The target is a DinB family protein from Streptomyces: MALDLSALRSGFDGYVRAVLDPGLSGEERRTDLKHMRFWYPYYADVVTDVAELRKPRVEKRTLKVINSQSQIDYEPYANDQIVADLKAAQEAILLNLPRVPPDRYIPYKKGSRYLPDEYAAVLVAHLRMHWEYLENPARKK

The starting design is a 64-residue minibinder: SDNLSSSEKDRLSESLIRELEEAIAQGEGEPAGEKILRIFLKVDFKNQELKNKFYIAFFKYINQ

The two are predicted to dock like this:
């Protein structure tokens, strides 16, 4: 299967538009940006390490701990800096994910792993969930 | 397989979404999710709204 990056490009662009929409509350924007500031560069680092034949560092903390800590860790970051870091992570993913051999697994969480086309779908799913919830907060549950 | 009509593809995608939602409700782990994702990736689904619903259901499933 050829790797299709179009959903990843559109998912990322849609997320950025949604999180920067002037109608979004400043608190919701900050919370979501700090959350994604941890996750998206983390995904980029894993993909890059695998593409470079290095052992990726896989997150072992619970989602609750990570998501709480990200709000603390990235509070000093301005929104513009977070967006720039997300864009750099997207560029790294788009560059490196196609370099991973199509039969090589990329580790995710709790021992799960995905082939590159499956990993791309996981990333798209994360972006689409946040994009949808930013546009429709009632669906967050 | 891409021998499916547009309406057959829509019904298949709705079925995959339902399977994920049922697995979440029953608290079932894992191997069904990988199989469902591989089917989703093999079929050239054209309905973007259903694809987006699949992505969201899938992400919820793998992070439950």
């Amino acid at each position: 299967m050829a790797l299709d990056l179009s959903a990843l490009r559109s998912g990322f662009d849609g997320y950025v538009r949604a999180v920067l929409d002037p109608g979004l509350s400043g608190e919701e924007r900050r919370t979501d940006l700090k959350h994604m500031r941890f996750w998206y560069p983390y995904y980029a680092d894993v993909v890059t390490d695998v593409a470079e034949l290095r052992k990726p560092r896989v997150e072992k903390r619970t989602l609750k701990v990570i998501n709480s800590q990200s709000q603390i860790d990235y509070e000093p970051y301005a929104n513009d800096q977070i967006v720039a870091d997300l864009k750099a992570a997207q560029e790294a993913i788009l560059l490196n994910l196609p370099r991973v051999p199509p039969d090589r697994y990329i580790p995710y969480k709790k021992g799960s792993r995905y082939l590159p086309d499956e990993y791309a779908a996981v990333l798209v799913a994360h972006l689409r969930m946040h994009w949808e919830y930013l546009e429709n907060p009632a669906r967050k549950k | 397989s891409d021998n499916l009509s547009s309406s057959e593809k829509d019904r298949l995608s709705e079925s995959l979404i339902r399977e994920l939602e049922e697995a979440i409700a029953q608290g079932e782990g894992e191997p069904a999710g990988e199989k469902i994702l591989r089917i989703f990736l093999k079929v050239d689904f054209k309905n973007q709204e259903l694809k987006n619903k699949f992505y969201i259901a899938f992400f919820k499933y793998i992070n439950q």

The site centres on a helical stretch of the target from Asp117 to Tyr133, beside strands carrying Tyr108, Lys109 and Tyr114. The binder's helix 2 sits over the acidic end of that stretch, while its helix 3 runs along the rest and reaches the strands. All structures and binding outcomes here come from computer prediction, not measurement. Each design is compared with the parent, meaning the best design so far.

The first change is L41D, in helix 2, where the leucine rests against the target's Asp117 and Glu118. This design is predicted to bind far more weakly than the start, which remains the parent. The binder can no longer be placed reliably on the target. Putting a carboxylate beside two others probably adds repulsion while removing the leucine's packing.

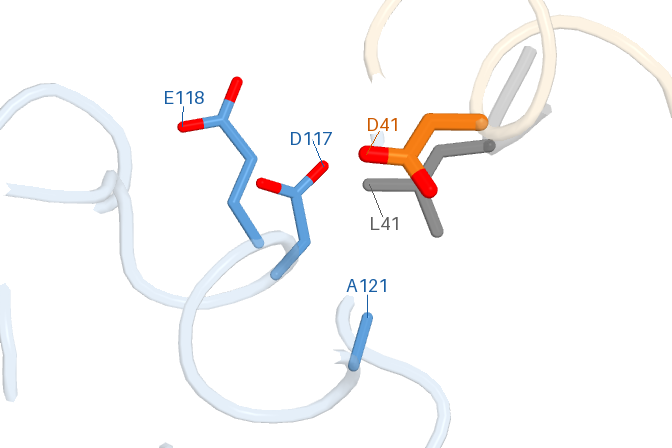
L41D laid onto the parent's pose, with the old side chain in gray, the new one in orange, and target Asp117, Glu118 and Ala121 in blue. In every panel, a dashed line is a polar contact in that particular model; only those that persist from model to model count as bonds in the text.

V43Y replaces a loop valine that has no consistent contact with the target. The variant is predicted to bind more tightly and becomes the parent. The tyrosine finds no lasting partner either, although binder Arg38 gains a salt bridge to target Asp117. Any benefit appears to be indirect.

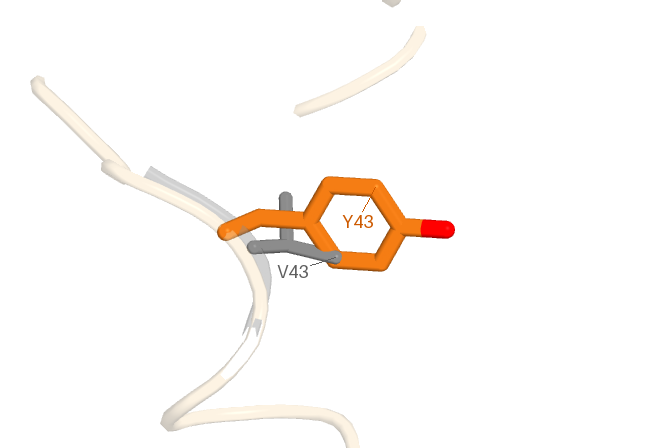
V43Y in the binder's loop, with no target residue near enough to draw.

F59Y adds a hydroxyl to a helix 3 ring that lies against target Ala125, His126 and Met129. Predicted binding is about the same, so Phe59 stays. The tyrosine keeps that packing and hydrogen bonds to target Lys109 and His126, but binder Asn63 loses its hydrogen bond to target Tyr108. That loss and the cost of desolvating a hydroxyl may offset the gains.

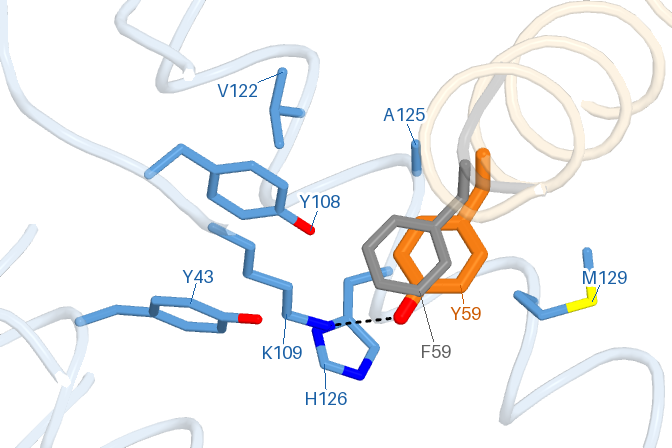
F59Y among target Tyr108, Lys109, Ala125, His126 and Met129.

One turn back along helix 3, Y55R replaces a tyrosine that covers target Ala121, Val124, Ala125 and Arg128. Much weaker binding is predicted. The arginine still touches Val124 and Ala125, but brings its positive charge close to Arg128, and binder Arg38 loses its bridge to target Asp117. Both the repulsion and the missing ring are likely to hurt.

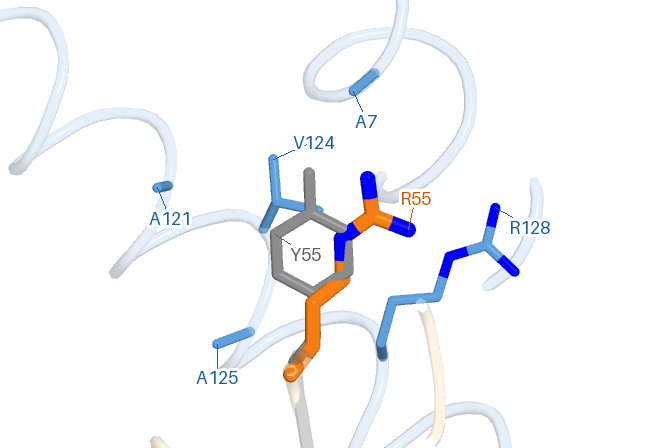
Y55R facing target Ala121, Val124, Ala125 and Arg128.

N52E/I62L alters both ends of helix 3. Binder Asn52 leans on and hydrogen bonds to target Arg128, while binder Ile62 fits against target Tyr108 and Val122. The design is predicted to bind far more weakly, and it has no dependable docked arrangement. Glutamate near arginine looks reasonable, which casts some suspicion on leucine's different branching, but the two effects cannot be separated.

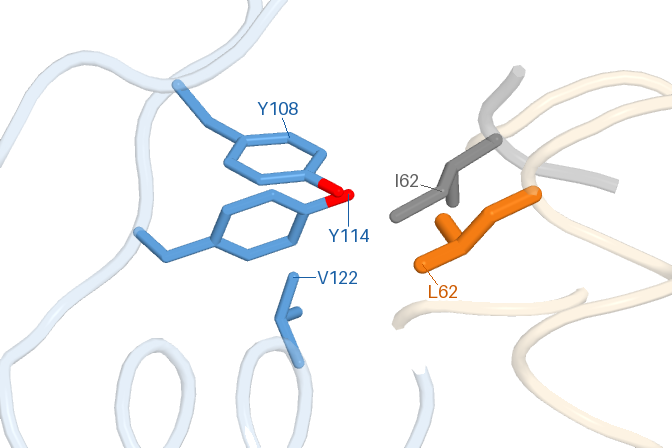
The I62L change beside target Tyr108, Tyr114 and Val122.

Y55L puts a nonpolar side chain in place of the ring spanning target Ala121, Val124, Ala125 and Arg128. This variant is predicted to bind much more weakly than the parent. Leucine retains the alanine and valine contacts but not the one with Arg128. Since an uncharged replacement also fares badly, the position seems to need tyrosine's reach and flat aromatic face.

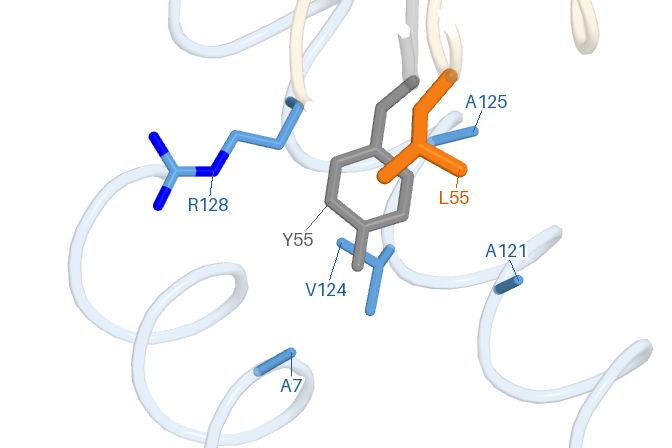
Y55L with target Ala121, Val124, Ala125 and Arg128.

S13L/E34K changes a helix 1 serine with no regular target contact and a helix 2 glutamate that sits near the like charge of target Glu118. The pair is predicted to bind more tightly, and both changes join V43Y in the parent. Lys34 hydrogen bonds to the backbone of target Arg113 and lies along Tyr114, while binder Ile56 and Lys60 pick up packing with target Arg128 and Met129, respectively. Relief of charge repulsion is a plausible reason, but leucine also favors a helix more than serine does, so neither change can take sole credit.

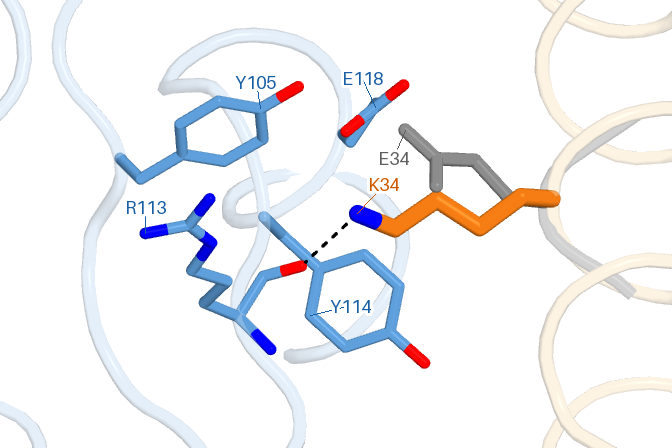
The E34K change near target Tyr105, Arg113, Tyr114 and Glu118.

S7A swaps another helix 1 serine that has no steady partner on the target. The design is predicted to bind about as tightly as the parent and is not carried forward. Alanine makes no lasting contact either, so the interface presumably has little to gain or lose.

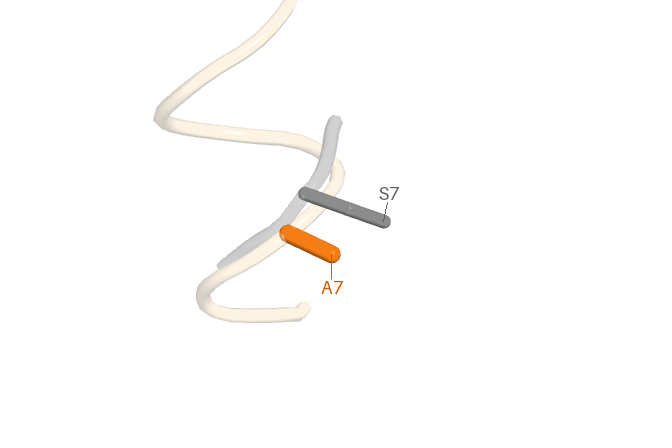
S7A in helix 1, with no target residue close enough to show.

In E30Q/K60Q, the binder's glutamate only grazes target Ser112 and Tyr114, and its lysine rests on target Met129. Predicted binding hardly moves, and the parent stays. Gln30 remains marginal, while Gln60 hydrogen bonds to target Tyr133. Binder Lys34 gains a salt bridge to target Glu118, but binder Ile56 comes off Met129. This looks like an exchange of contacts of similar worth.

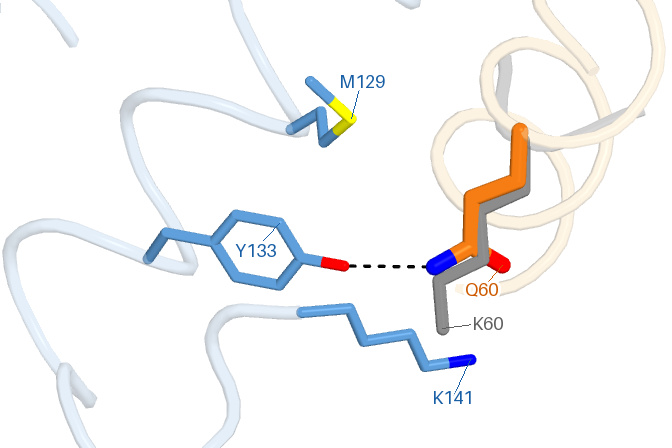
The K60Q change with target Met129, Tyr133 and Lys141.

L37F enlarges a helix 2 residue that nestles against target Tyr114 and Glu118. The prediction is for far weaker binding. Phenylalanine keeps both partners and also reaches Ala121, but binder Arg38 loses its bridge to target Asp117 and its packing against Glu118. Farther off, binder Ile56 leaves target Arg128, and binder Lys60 ends up near target Lys141. The bulkier ring may shift how both helices sit, so a side chain that touches more need not fit better.

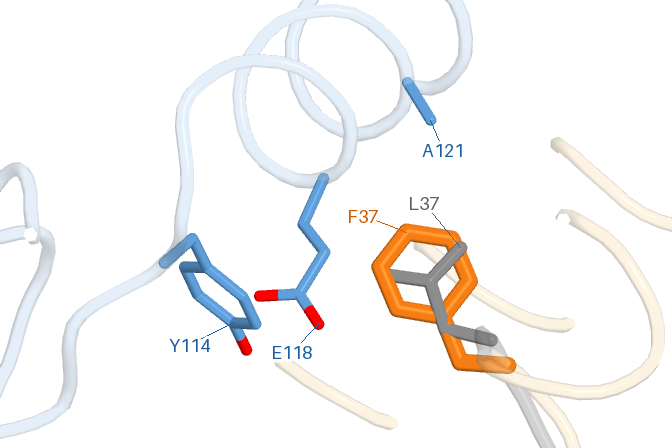
L37F against target Tyr114, Glu118 and Ala121.

K51I/N52D changes neighbours in helix 3, where the lysine brushes target Asp4 and the asparagine now simply lies against target Arg128. Binding is predicted to be essentially unchanged, and neither change is kept. Ile51 has no consistent contact, while Asp52 keeps the packing and forms a salt bridge with Arg128. The bridge may barely repay its desolvation, or the other change may cancel it. An acid is at least tolerable here, which adds to the suspicion of I62L earlier, though glutamate is longer than aspartate.

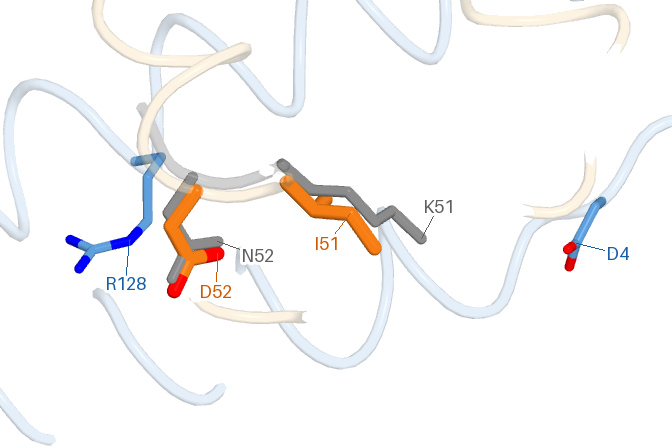
K51I/N52D beside target Asp4 and Arg128.

E30D/K60I returns to the glutamate skimming target Ser112 and Tyr114 and the lysine on target Met129. This design is predicted to bind about as well as the parent, which is retained. Asp30 makes no regular contact, and Ile60 only just reaches target Tyr133. Together with E30Q/K60Q, this suggests that both positions are fairly permissive.

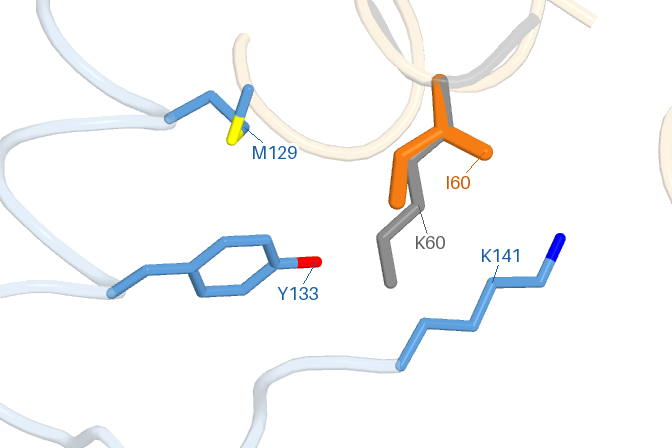
The K60I change near target Met129, Tyr133 and Lys141.

Y61L replaces a helix 3 tyrosine that has no persistent contact with the target. Tighter binding is predicted, and the change enters the parent. Leu61 does not engage the target either, but helix 2 adjusts. Binder Glu30 now hydrogen bonds to target Ser112 and lies against Tyr114, binder Leu37 trades Tyr114 for Ala121, and binder Arg38 gives up its Asp117 bridge and Glu118 packing. Altered packing within the binder could be responsible, but the contacts do not settle it. They do suggest that the Asp117 bridge is dispensable, so its loss is unlikely to explain Y55R or L37F by itself.

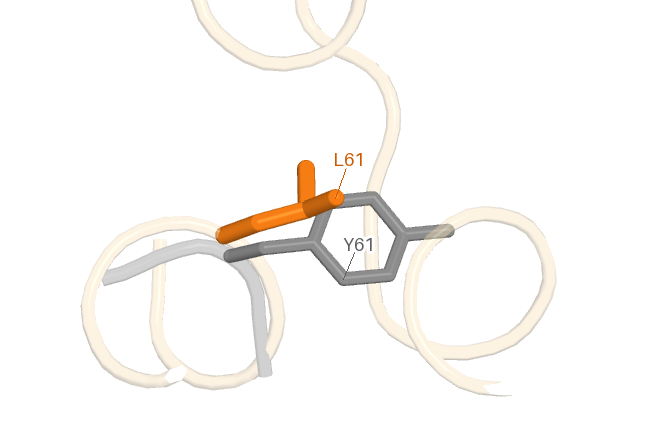
Y61L in helix 3, with no target residue within drawing distance.

Y43V restores the original loop valine in place of a tyrosine that now lightly touches target Met1. No real difference in binding is predicted, so the parent keeps its tyrosine. Valine again has no steady contact. Whatever tyrosine contributed earlier seems to depend on the rest of the sequence.

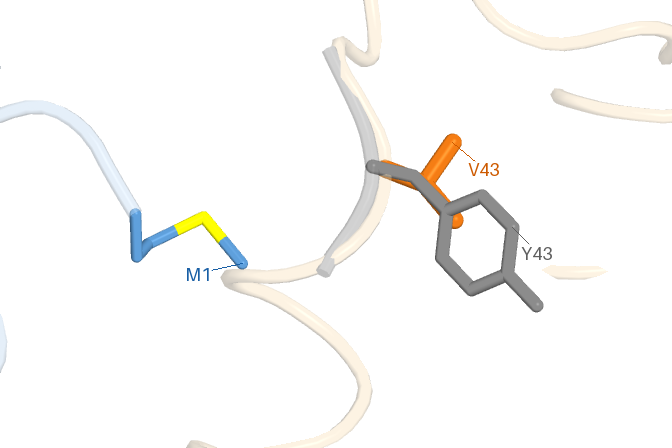
Y43V near target Met1.

I62F puts a ring where the isoleucine meets target Tyr108 and Val122. The variant is predicted to bind more weakly. Phe62 keeps Tyr108 but leaves Val122 for target Lys109, Lys110 and Ser112, with a backbone hydrogen bond to Lys110. Meanwhile, binder Glu30 and Asn63 lose their hydrogen bonds to Ser112 and Lys109, respectively. Isoleucine's compact, beta-branched shape probably suits this spot, which would also fit the result for N52E/I62L.

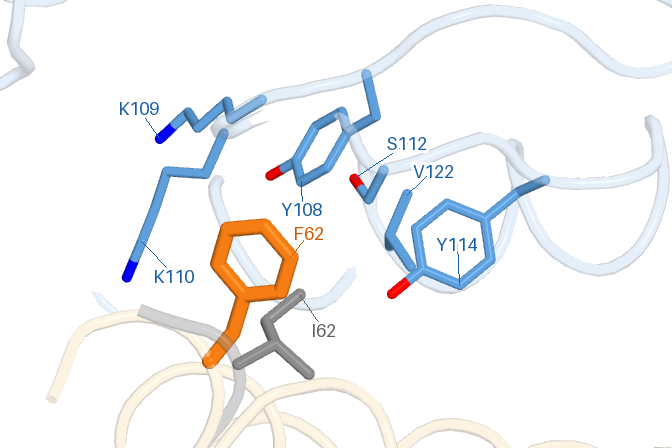
I62F among target Tyr108, Lys109, Lys110, Ser112 and Val122.

L41R/N63D replaces the leucine lying on target Asp117 and Glu118 and the asparagine that hydrogen bonds to target Lys109. It is predicted to bind far more weakly. Yet the charges do pair up, Arg41 with both acids and Asp63 with Lys109, while binder Ile62 loses touch with target Tyr108. Stripping water from these charges may cost more than the salt bridges return. Either change could be responsible, although L41D also points to a preference for an uncharged residue at position 41.

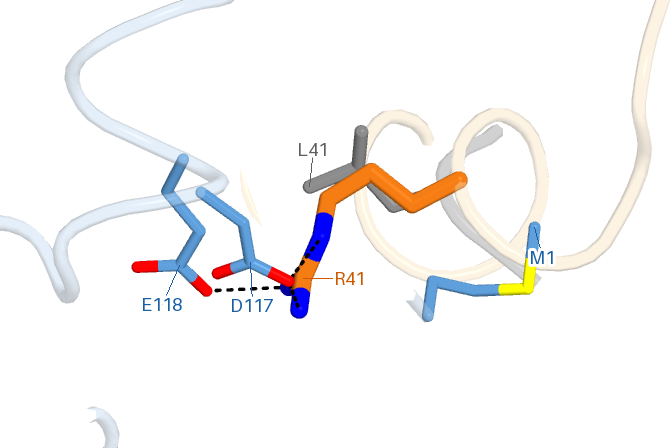
The L41R change with target Met1, Asp117 and Glu118.

Y43M/F59W changes the loop tyrosine that grazes target Met1 and the phenylalanine on target Ala125, His126 and Met129. Predicted binding is level with the parent, and neither change is adopted. Met43 has no lasting contact, and Trp59 covers the same residues as phenylalanine, though binder Ile62 slips off target Tyr108. As with F59Y, the site appears to accept another aromatic ring without rewarding it.

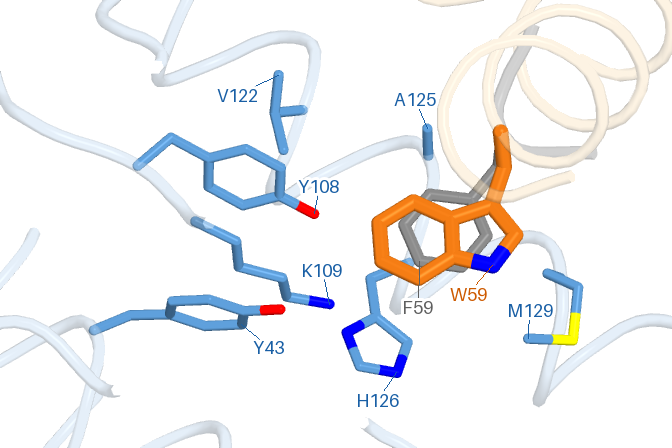
The F59W change among target Tyr108, Val122, Ala125, His126 and Met129.

The best design overall is S13L/E34K/V43Y/Y61L, which has a confidently modelled interface and is predicted to bind far more tightly than the start: SDNLSSSEKDRLLESLIRELEEAIAQGEGEPAGKKILRIFLKYDFKNQELKNKFYIAFFKLINQ

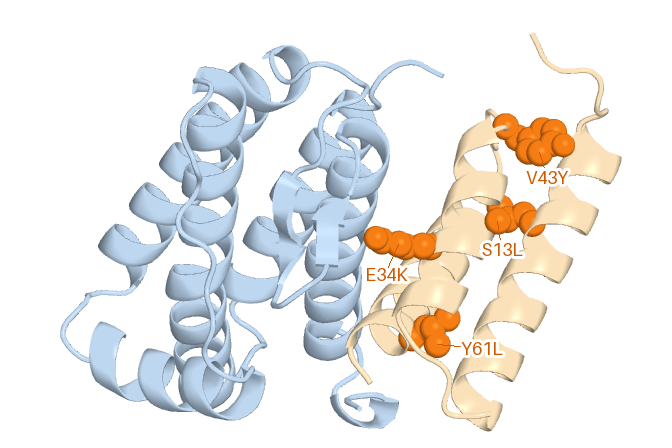
The whole final complex, with the target in pale blue, the binder in pale orange, and side chains that differ from the start as orange spheres.

Against this target, the predictions favor a helix 3 that lays aromatic and nonpolar side chains along the target's helix. Binder Tyr55 spans the patch from target Ala121 to Arg128, and binder Phe58 covers Val122 and Ala125. Position 59 accepts any of the aromatics tried against target Ala125, His126 and Met129, while isoleucine is preferred at 62 against Tyr108 and Val122. Binder Asn52 and Ile56 add packing around target Arg128, and binder Asn63 hydrogen bonds to Lys109.

On helix 2, they favor leucines at 37 and 41, even beside the target's acids. Positive charge is accommodated at binder Arg38, which pairs with target Glu118, and at Lys34, which reaches target Arg113 and Tyr114. Away from the interface, leucine is favored at 61, as is leucine at 13 in company with Lys34, while positions 7, 30, 51 and 60 look tolerant, as does 43 in the final sequence. The predictions argue against charge at 41, phenylalanine at 37 or 62, loss of the ring at 55, and probably an acid at 34.